# Tuning a nanobody against ribosome hibernation promoting factor

The target is bacterial ribosome hibernation promoting factor, which helps keep idle ribosomes dormant. The site spans a helix, the loop after it and neighbouring strands, including the N-terminus. All structures and effects on binding here are computed, not measured.

Target: MNLQIQSHDFALTEGLRQHVETRLACALNHGQEVVTRIVVRLADVNGPRGGEDKSCSIEVRIKGAPALVVEDTQSDLYVAVDRASGRIGRTLDRYLARRREAAMPAASQQPSPAEERP

Starting nanobody: QVQLQESGGGLVQAGGSLRLSCAKSGRNIRLKAMGWFRQAPGKEREFVAAIESKDGTTNYADSVKGRFTILRDKGMNTAYLQMNSLEPEDTAVYYCAASFFRYTVGTYWTFWGQGTQVTVSS

Predicted structure:
Amino acid sequence: MNLQIQSHDFALTEGLRQHVETRLACALNHGQEVVTRIVVRLADVNGPRGGEDKSCSIEVRIKGAPALVVEDTQSDLYVAVDRASGRIGRTLDRYLARRREAAMPAASQQPSPAEERP
Amino acid sequence: QVQLQESGGGLVQAGGSLRLSCAKSGRNIRLKAMGWFRQAPGKEREFVAAIESKDGTTNYADSVKGRFTILRDKGMNTAYLQMNSLEPEDTAVYYCAASFFRYTVGTYWTFWGQGTQVTVSS
Repeated sequence: MNLQIQSHDFALTEGLRQHVETRLACALNHGQEVVTRIVVRLADVNGPRGGEDKSCSIEVRIKGAPALVVEDTQSDLYVAVDRASGRIGRTLDRYLARRREAAMPAASQQPSPAEERP
Repeated sequence: QVQLQESGGGLVQAGGSLRLSCAKSGRNIRLKAMGWFRQAPGKEREFVAAIESKDGTTNYADSVKGRFTILRDKGMNTAYLQMNSLEPEDTAVYYCAASFFRYTVGTYWTFWGQGTQVTVSS
């Protein structure tokens, strides 16, 4: 899977880059066969002092399917990255569960798709 | 957590050989590439060699080309660095690194080992 990290109006530090990469490697590992590209957009949005003004948007492109997108905004950019990474990981998990269910014969389908994948 | 652990470092005479190993442990993450870096005292960390998991494509720094060989197992759980014709200038701490992502521009390494000392005496 191809990773692109974009930072708006600030320099991407090596520490922040490695944090994003580590979190996404863990969150997206089980989607390696279907995920083609990941775009992470980091911004220091101009908000009130002490407000939530750091955002992390993660777009995951999937072969033959619509992209998955999450966004989280916090007062701390590392926290925004953590929460967005957790959300995209769970979103991918739900997508993979639904894809598995759709591929099963109707008589054997589960009523709940909230299961982890190997 | 993914952990990388180097082994096989030590003291060797100039012209000698060593083989370094790097074992991946912890969370089962399928890596794209593994590689070796080194850092001599007072110098910046420099690239040595890398191997891709998909097709075994290798890349080497010019300073080690023809003397060093990078190898891996099929599962990319272990990488090796065979170092031949060692020179005193090869003395450094050798670090294992692993890549999970592909990049459009540049190359970045997601995981790093703690390093193993290689000392080449004249």

The nanobody reaches the site with its CDR1 and CDR3 loops, and numbering is sequential along each chain. Swapped residues belong to the binder, and the partners they touch belong to the target. Each trial is compared with the running best, initially the starting nanobody.

## Trial 1: asparagine in place of Phe100, isoleucine in place of Phe111

Both CDR3 rings lie against target Ala25, and Phe100 also meets Met1 and Gln32. Do you estimate that these swaps strengthen, weaken or preserve binding?

Prediction: They weaken it greatly. No reliable complex emerges, perhaps because smaller side chains leave the helix's nonpolar face uncovered.

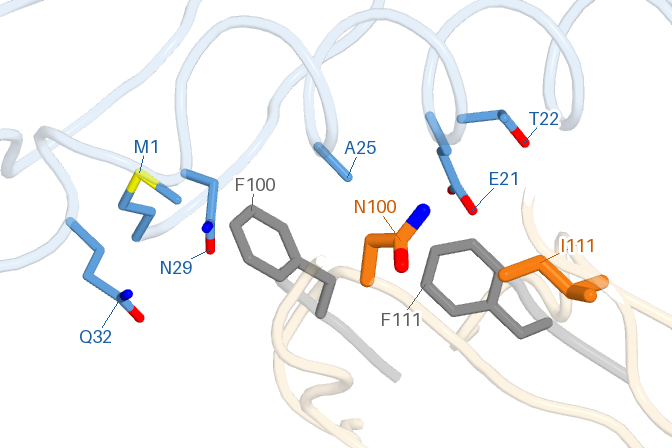
Swaps at 100 and 111 near target Met1 and Ala25, with old side chains gray, new ones orange and target residues blue. In every panel, a dashed line is a polar contact in that particular model; the text goes by what most predictions agree on, which may be fewer bonds.

## Trial 2: tyrosine in place of Phe101, isoleucine in place of Tyr103

Phe101 nestles among target Met1, Leu3, Glu21, Leu24, Ala25 and Ile38. Tyr103 touches Leu3 and hydrogen-bonds to Glu21. Is this pair likely to strengthen binding?

Prediction: No, it probably weakens it severely. The placement becomes uncertain. A hydroxyl may suit Phe101's greasy pocket poorly, though either swap could be responsible.

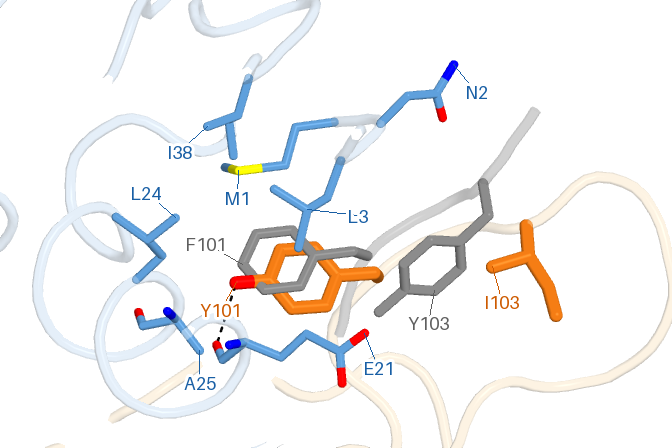
Swaps at 101 and 103 near target Leu3 and Glu21.

## Trial 3: methionine in place of Phe101, glutamate in place of Tyr108

Phe101 fills that pocket, while Tyr108 rests on target Arg17. Do these swaps compromise recognition?

Prediction: Yes, badly. No convincing arrangement appears. Methionine is hydrophobic but flexible, and may be a poor substitute for a flat ring.

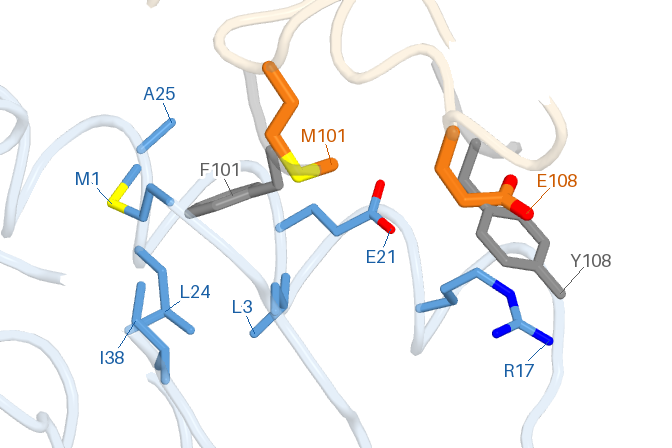
Swaps at 101 and 108 near target Leu24 and Arg17.

## Trial 4: tyrosine in place of Phe100, isoleucine in place of Phe101

These adjacent rings share target Met1 and Ala25. Weaker or stronger: the binder with both swaps?

Prediction: Much weaker. Docking is unreliable. Tyrosine keeps a ring at 100, so the branched isoleucine at 101 seems the likelier cause.

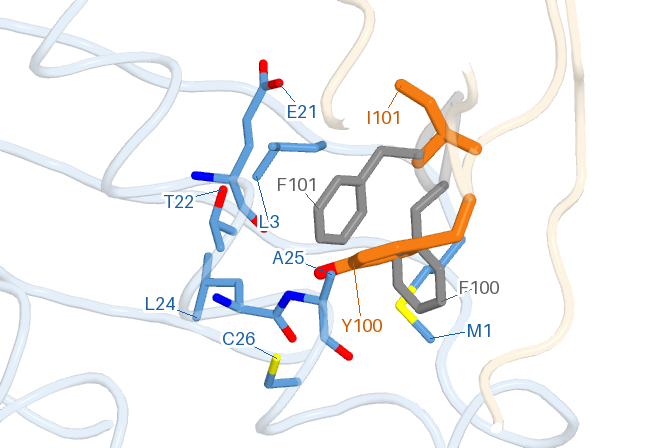
Swaps at 100 and 101, overlaid on the earlier pose, near target Met1 and Ala25.

## Trial 5: asparagine in place of Arg30, valine in place of Tyr103

Arg30, in CDR1, makes backbone hydrogen bonds to target Asn29 and Gln32 and a salt bridge with Glu33. Tyr103 contacts Leu3 and Glu21. Is binding impaired?

Prediction: Yes, heavily. The complex is poorly defined. Short, neutral asparagine cannot form the salt bridge, and valine cannot donate tyrosine's hydrogen bond, so both are suspects.

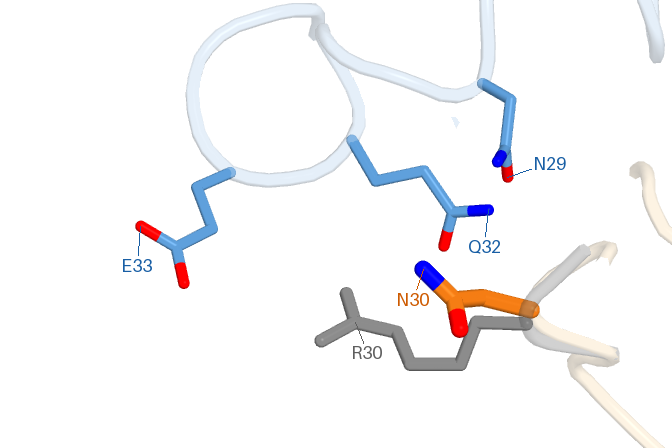
Asparagine in place of Arg30, near target Gln32 and Glu33.

## Trial 6: valine in place of Ile29, isoleucine in place of Tyr103

Binder Ile29 sits against target Ala25, Cys26 and Asn29, and Tyr103 against Leu3 and Glu21. Will the target be bound less tightly?

Prediction: Yes, far less tightly. No dependable pose results. Valine removes just one carbon, which hints that the branched residue at 103 matters more.

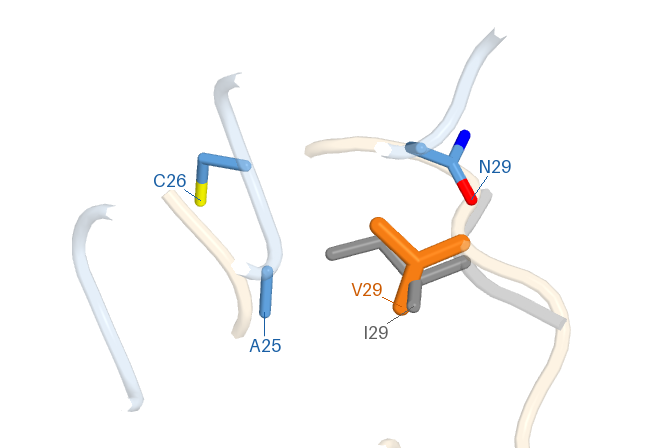
Valine in place of Ile29, near target Ala25 and Cys26.

## Trial 7: valine in place of Tyr103, arginine in place of Trp109

Tyr103 hydrogen-bonds to target Glu21, which Trp109 only grazes. What is your estimate: stronger, weaker or unchanged binding?

Prediction: Far weaker. The binder finds no clear position. Branching beside the backbone at 103 might distort CDR3, as might losing the bulky tryptophan.

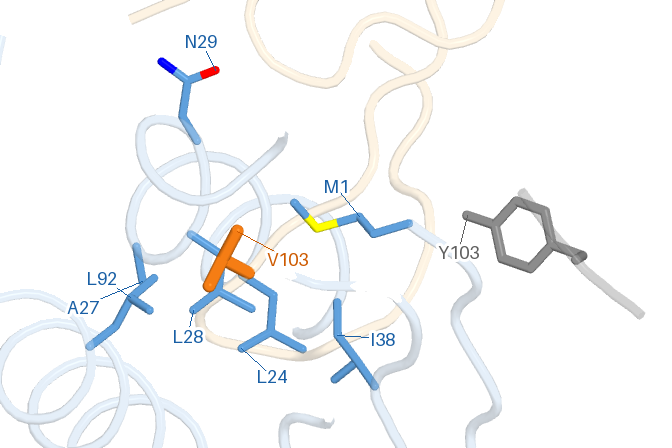
Valine in place of Tyr103, overlaid on the earlier pose, with target Met1, Leu24 and Ile38.

## Trial 8: valine in place of Tyr108, glutamate in place of Phe111

Tyr108 leans on target Arg17, and Phe111 on Ala25. Are these swaps likely to strengthen binding?

Prediction: No, they probably weaken it sharply. The modelled fit is untrustworthy. Putting a charge against Ala25's methyl group is plausibly costly.

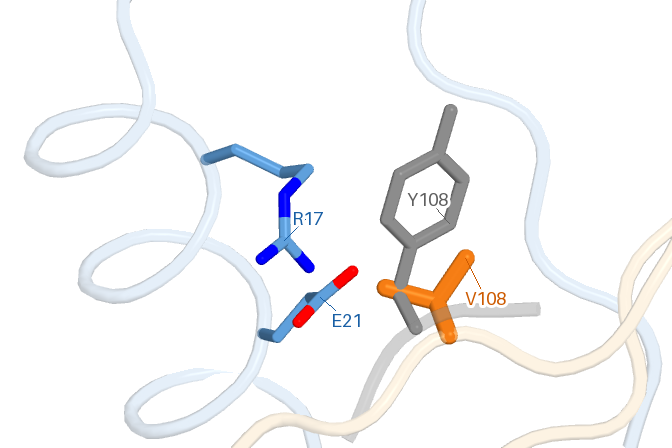
Valine in place of Tyr108, near target Arg17 and Glu21.

## Trial 9: asparagine in place of Arg30, tyrosine in place of Thr110

Arg30 pairs with target Glu33, and Thr110 tucks against Glu21. Is recognition compromised?

Prediction: Yes, severely. No credible complex forms. A large ring at 110 may crowd the helix, while asparagine again gives up arginine's reach and charge.

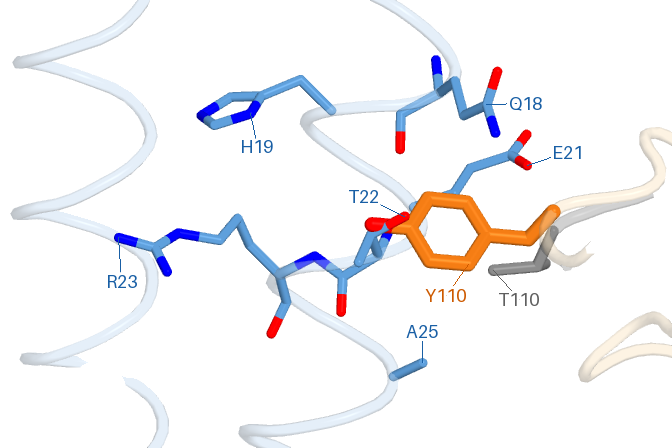
Tyrosine in place of Thr110, overlaid on the earlier pose, near target Glu21 and Thr22.

## Trial 10: isoleucine in place of Arg27 and of Lys32

Arg27 lies against target Cys26 and hydrogen-bonds to its backbone. Lys32 has no lasting partner. Weaker or stronger?

Prediction: Stronger, and this becomes the running best. Ile27 still touches Cys26, without the hydrogen bond, and Ile32 makes no steady contact. Binder Ile29 loses Cys26, and Tyr103 stops packing against Glu21. A nonpolar neighbour may suit the cysteine, but the contacts do not clearly explain the gain.

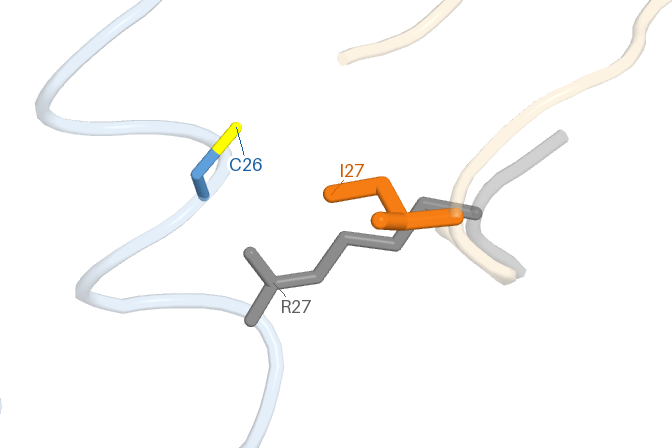
Isoleucine in place of Arg27, beside target Cys26.

## Trial 11: serine in place of Phe101, valine in place of Phe111

Phe101 occupies its pocket, and Phe111 now rests on target Thr22. Is binding impaired?

Prediction: Yes, greatly. The pose becomes doubtful. Small, polar serine presumably leaves the pocket empty, and valine covers less of the helix.

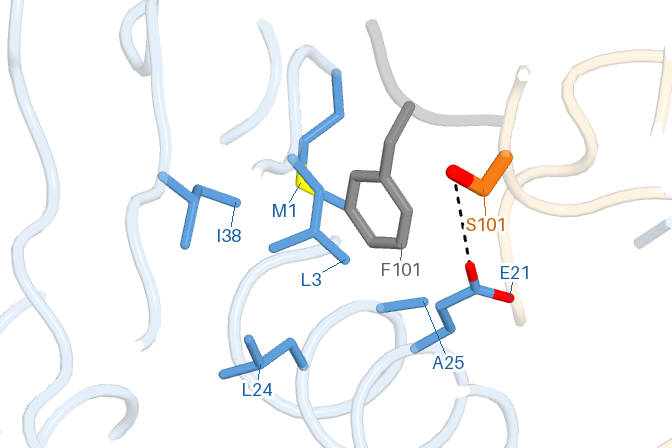
Serine in place of Phe101, near target Leu3, Leu24 and Ile38.

## Trial 12: serine in place of Tyr103, phenylalanine in place of Tyr108

Tyr103 touches target Leu3 and hydrogen-bonds to Glu21, while Tyr108 meets Arg17. Will the target be held less tightly?

Prediction: No, about equally tightly, and the running best stays. Ser103 merely brushes Asn2 and Leu3, but Phe108 settles against Leu3 and Glu21. One ring may be standing in for the other.

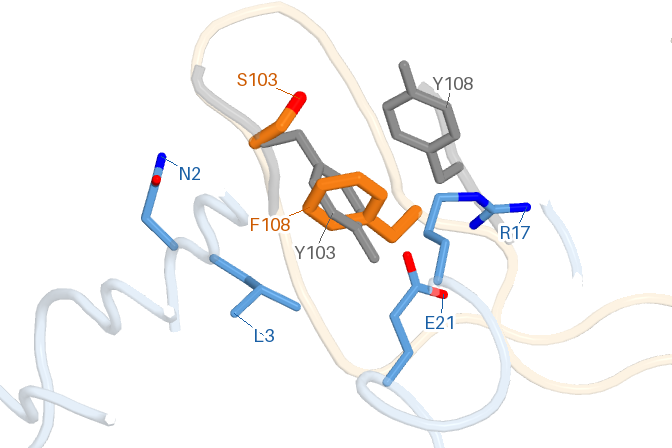
Swaps at 103 and 108 near target Leu3, Arg17 and Glu21.

## Trial 13: glutamate in place of Arg102, glycine in place of Tyr108

Arg102 pairs backbone to backbone with target Met1 and Leu3, and Tyr108 lies on Arg17. Would you expect binding to strengthen, weaken or hold?

Prediction: It strengthens, and both swaps are carried forward. Glu102 keeps the backbone bond to Met1 and packs against Met1 and Asn2. Gly108 has no steady partner, and Tyr103 lets go of Leu3 and Glu21. An acid may suit the positive N-terminus, or glycine may relax the loop.

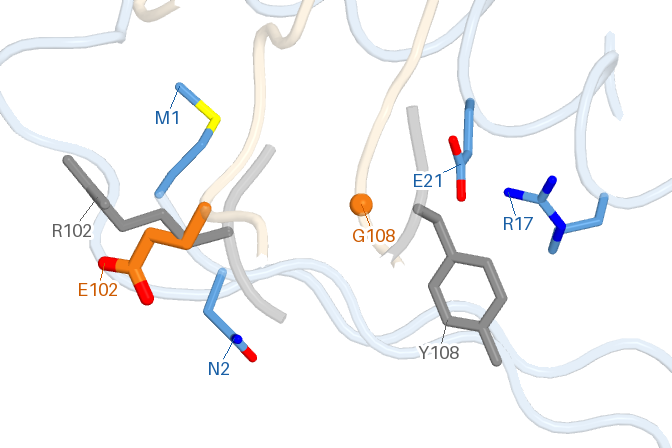
Swaps at 102 and 108 near target Met1, Asn2 and Arg17.

## Trial 14: leucine in place of Ile32, tyrosine in place of Phe100

Binder Ile32 skims target Gln32, and Phe100 contacts Met1, Ala25, Asn29 and Gln32. Is stronger binding likely?

Prediction: No, the effect is probably neutral, and neither swap is kept. Leu32 has no steady partner, and Tyr100 retains all but Asn29. Tyr103 regains Leu3 and Glu21 while Arg30 and Glu102 lose some packing, so gains and losses may cancel.

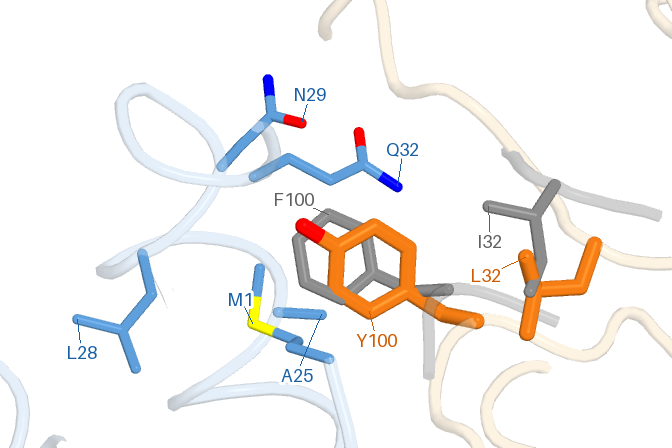
Swaps at 32 and 100 near target Met1, Ala25 and Gln32.

## Trial 15: alanine in place of Phe100, leucine in place of Phe101

Together these rings cover target Met1, Ala25 and the pocket. Does replacing them compromise recognition?

Prediction: Yes, drastically. No well-defined complex remains. Both replacements are nonpolar, suggesting that size and shape matter too.

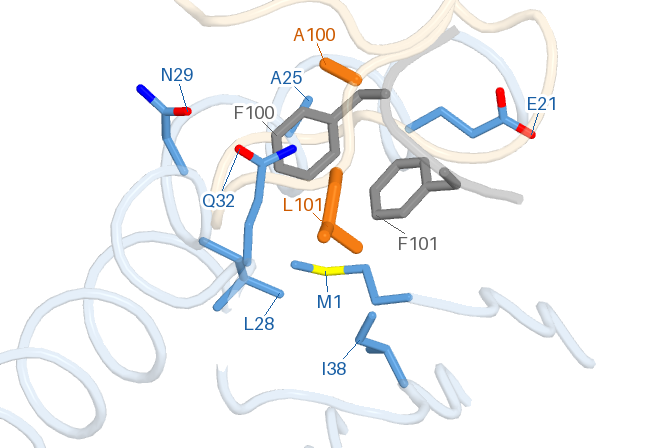
Swaps at 100 and 101, overlaid on the earlier pose, near target Met1, Ala25 and Ile38.

## Trial 16: histidine in place of Phe101 and of Thr110

Phe101 sits in the pocket. Thr110 now touches target Glu21 and Thr22, and its backbone hydrogen-bonds to Gln18. Weaker or stronger?

Prediction: Much weaker. The docking is uncertain. Histidine may be too polar for the pocket and too bulky at 110.

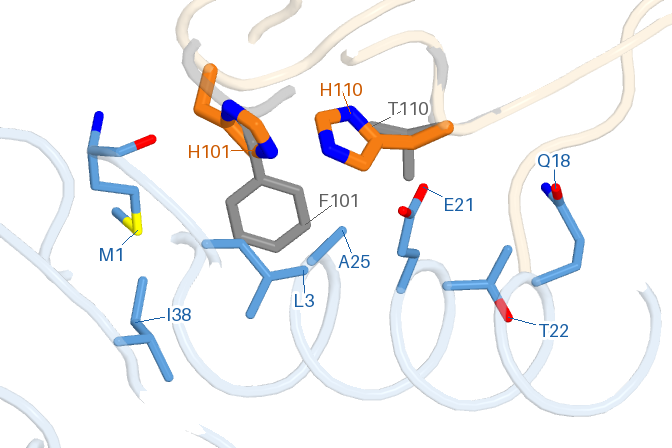
Histidines at 101 and 110, overlaid on the earlier pose, near target Leu3 and Glu21.

## Trial 17: tyrosine in place of Arg30, asparagine in place of Thr110

Arg30 hydrogen-bonds to target Gln32 and pairs with Glu33. Thr110 contacts Gln18, Glu21 and Thr22. Is binding impaired?

Prediction: Yes, so the running best stands. Tyr30 packs against Gln32 and makes a backbone bond to Asn29, but the salt bridge is gone. Asn110 makes only a hydrogen bond to Glu21. Either loss could explain the decline.

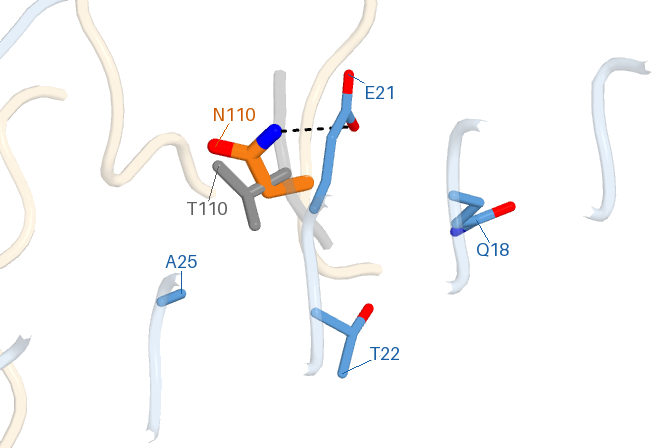
Asparagine in place of Thr110, near target Gln18, Glu21 and Thr22.

## Trial 18: glutamate in place of Gly106, tryptophan in place of Phe111

Gly106 has no steady partner, while Phe111 covers target Thr22 and Ala25. Will the target be bound less tightly?

Prediction: No, far more tightly, giving a new running best. Trp111 keeps both contacts and hydrogen-bonds to Thr22, and Thr110 gains a hydrogen bond to Glu21. Tryptophan's broad ring and NH donor plausibly suit this partly polar patch. Glu106 stays clear of the target but could contribute indirectly.

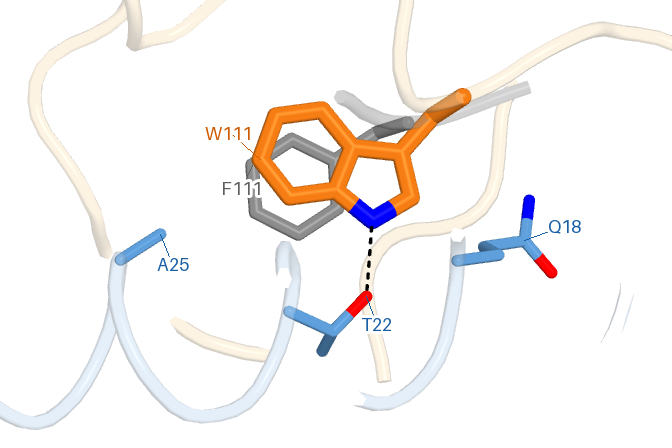
Tryptophan in place of Phe111, near target Thr22 and Ala25.

## Trial 19: tyrosine in place of Phe100, histidine in place of Glu102

Phe100 contacts target Met1, Ala25, Asn29 and Gln32. Glu102 packs against and hydrogen-bonds to Met1 and Asn2. By your estimate, is binding strengthened, weakened or preserved?

Prediction: Weakened, and the swaps are dropped. Tyr100 hydrogen-bonds to Asn29, His102 shifts from Met1 to Asn2 and Leu3, and Arg30 loses a hydrogen bond to Gln32. Since tyrosine was tolerated in trial 14, losing the glutamate is the likelier cause.

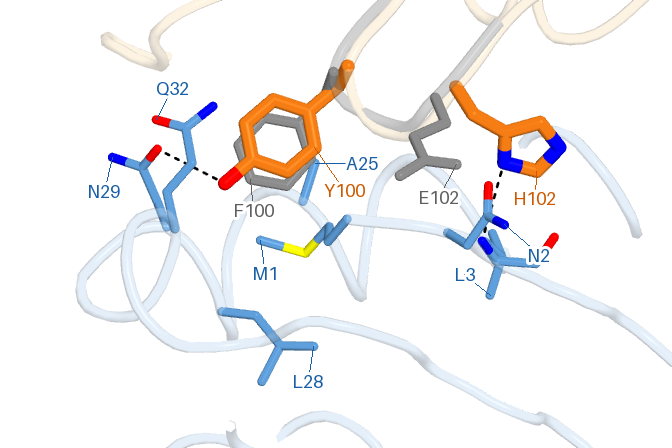
Swaps at 100 and 102 near target Met1, Asn2 and Asn29.

## What this target wants

The overall best comes from trial 18 and carries Ile27, Ile32, Glu102, Glu106, Gly108 and Trp111. It is predicted to bind far better than the start, with a confidently modelled interface.

Final nanobody: QVQLQESGGGLVQAGGSLRLSCAKSGINIRLIAMGWFRQAPGKEREFVAAIESKDGTTNYADSVKGRFTILRDKGMNTAYLQMNSLEPEDTAVYYCAASFFEYTVETGWTWWGQGTQVTVSS

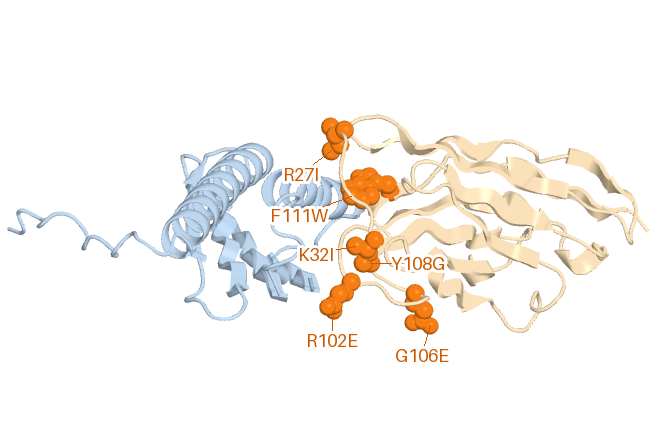
The final complex, target pale blue and binder pale orange, with changed side chains as orange spheres.

Swaps always came in pairs, so individual roles are inferred. The predictions favor phenylalanine at binder position 101, in the pocket lined by target Met1, Leu3, Leu24 and Ile38; every variant replacing it scores far lower. They favor an aromatic ring at 100, glutamate at 102 beside the target's N-terminus, compact threonine at 110 against Glu21, and tryptophan at 111 over Thr22 and Ala25. In CDR1, they favor isoleucines at 27 and 29 against the helix and arginine at 30 by Gln32, although its salt bridge is absent from the final model.

The predictions argue against small or charged side chains at 111, small ones at 100, rings at 110, and valine or isoleucine at 103.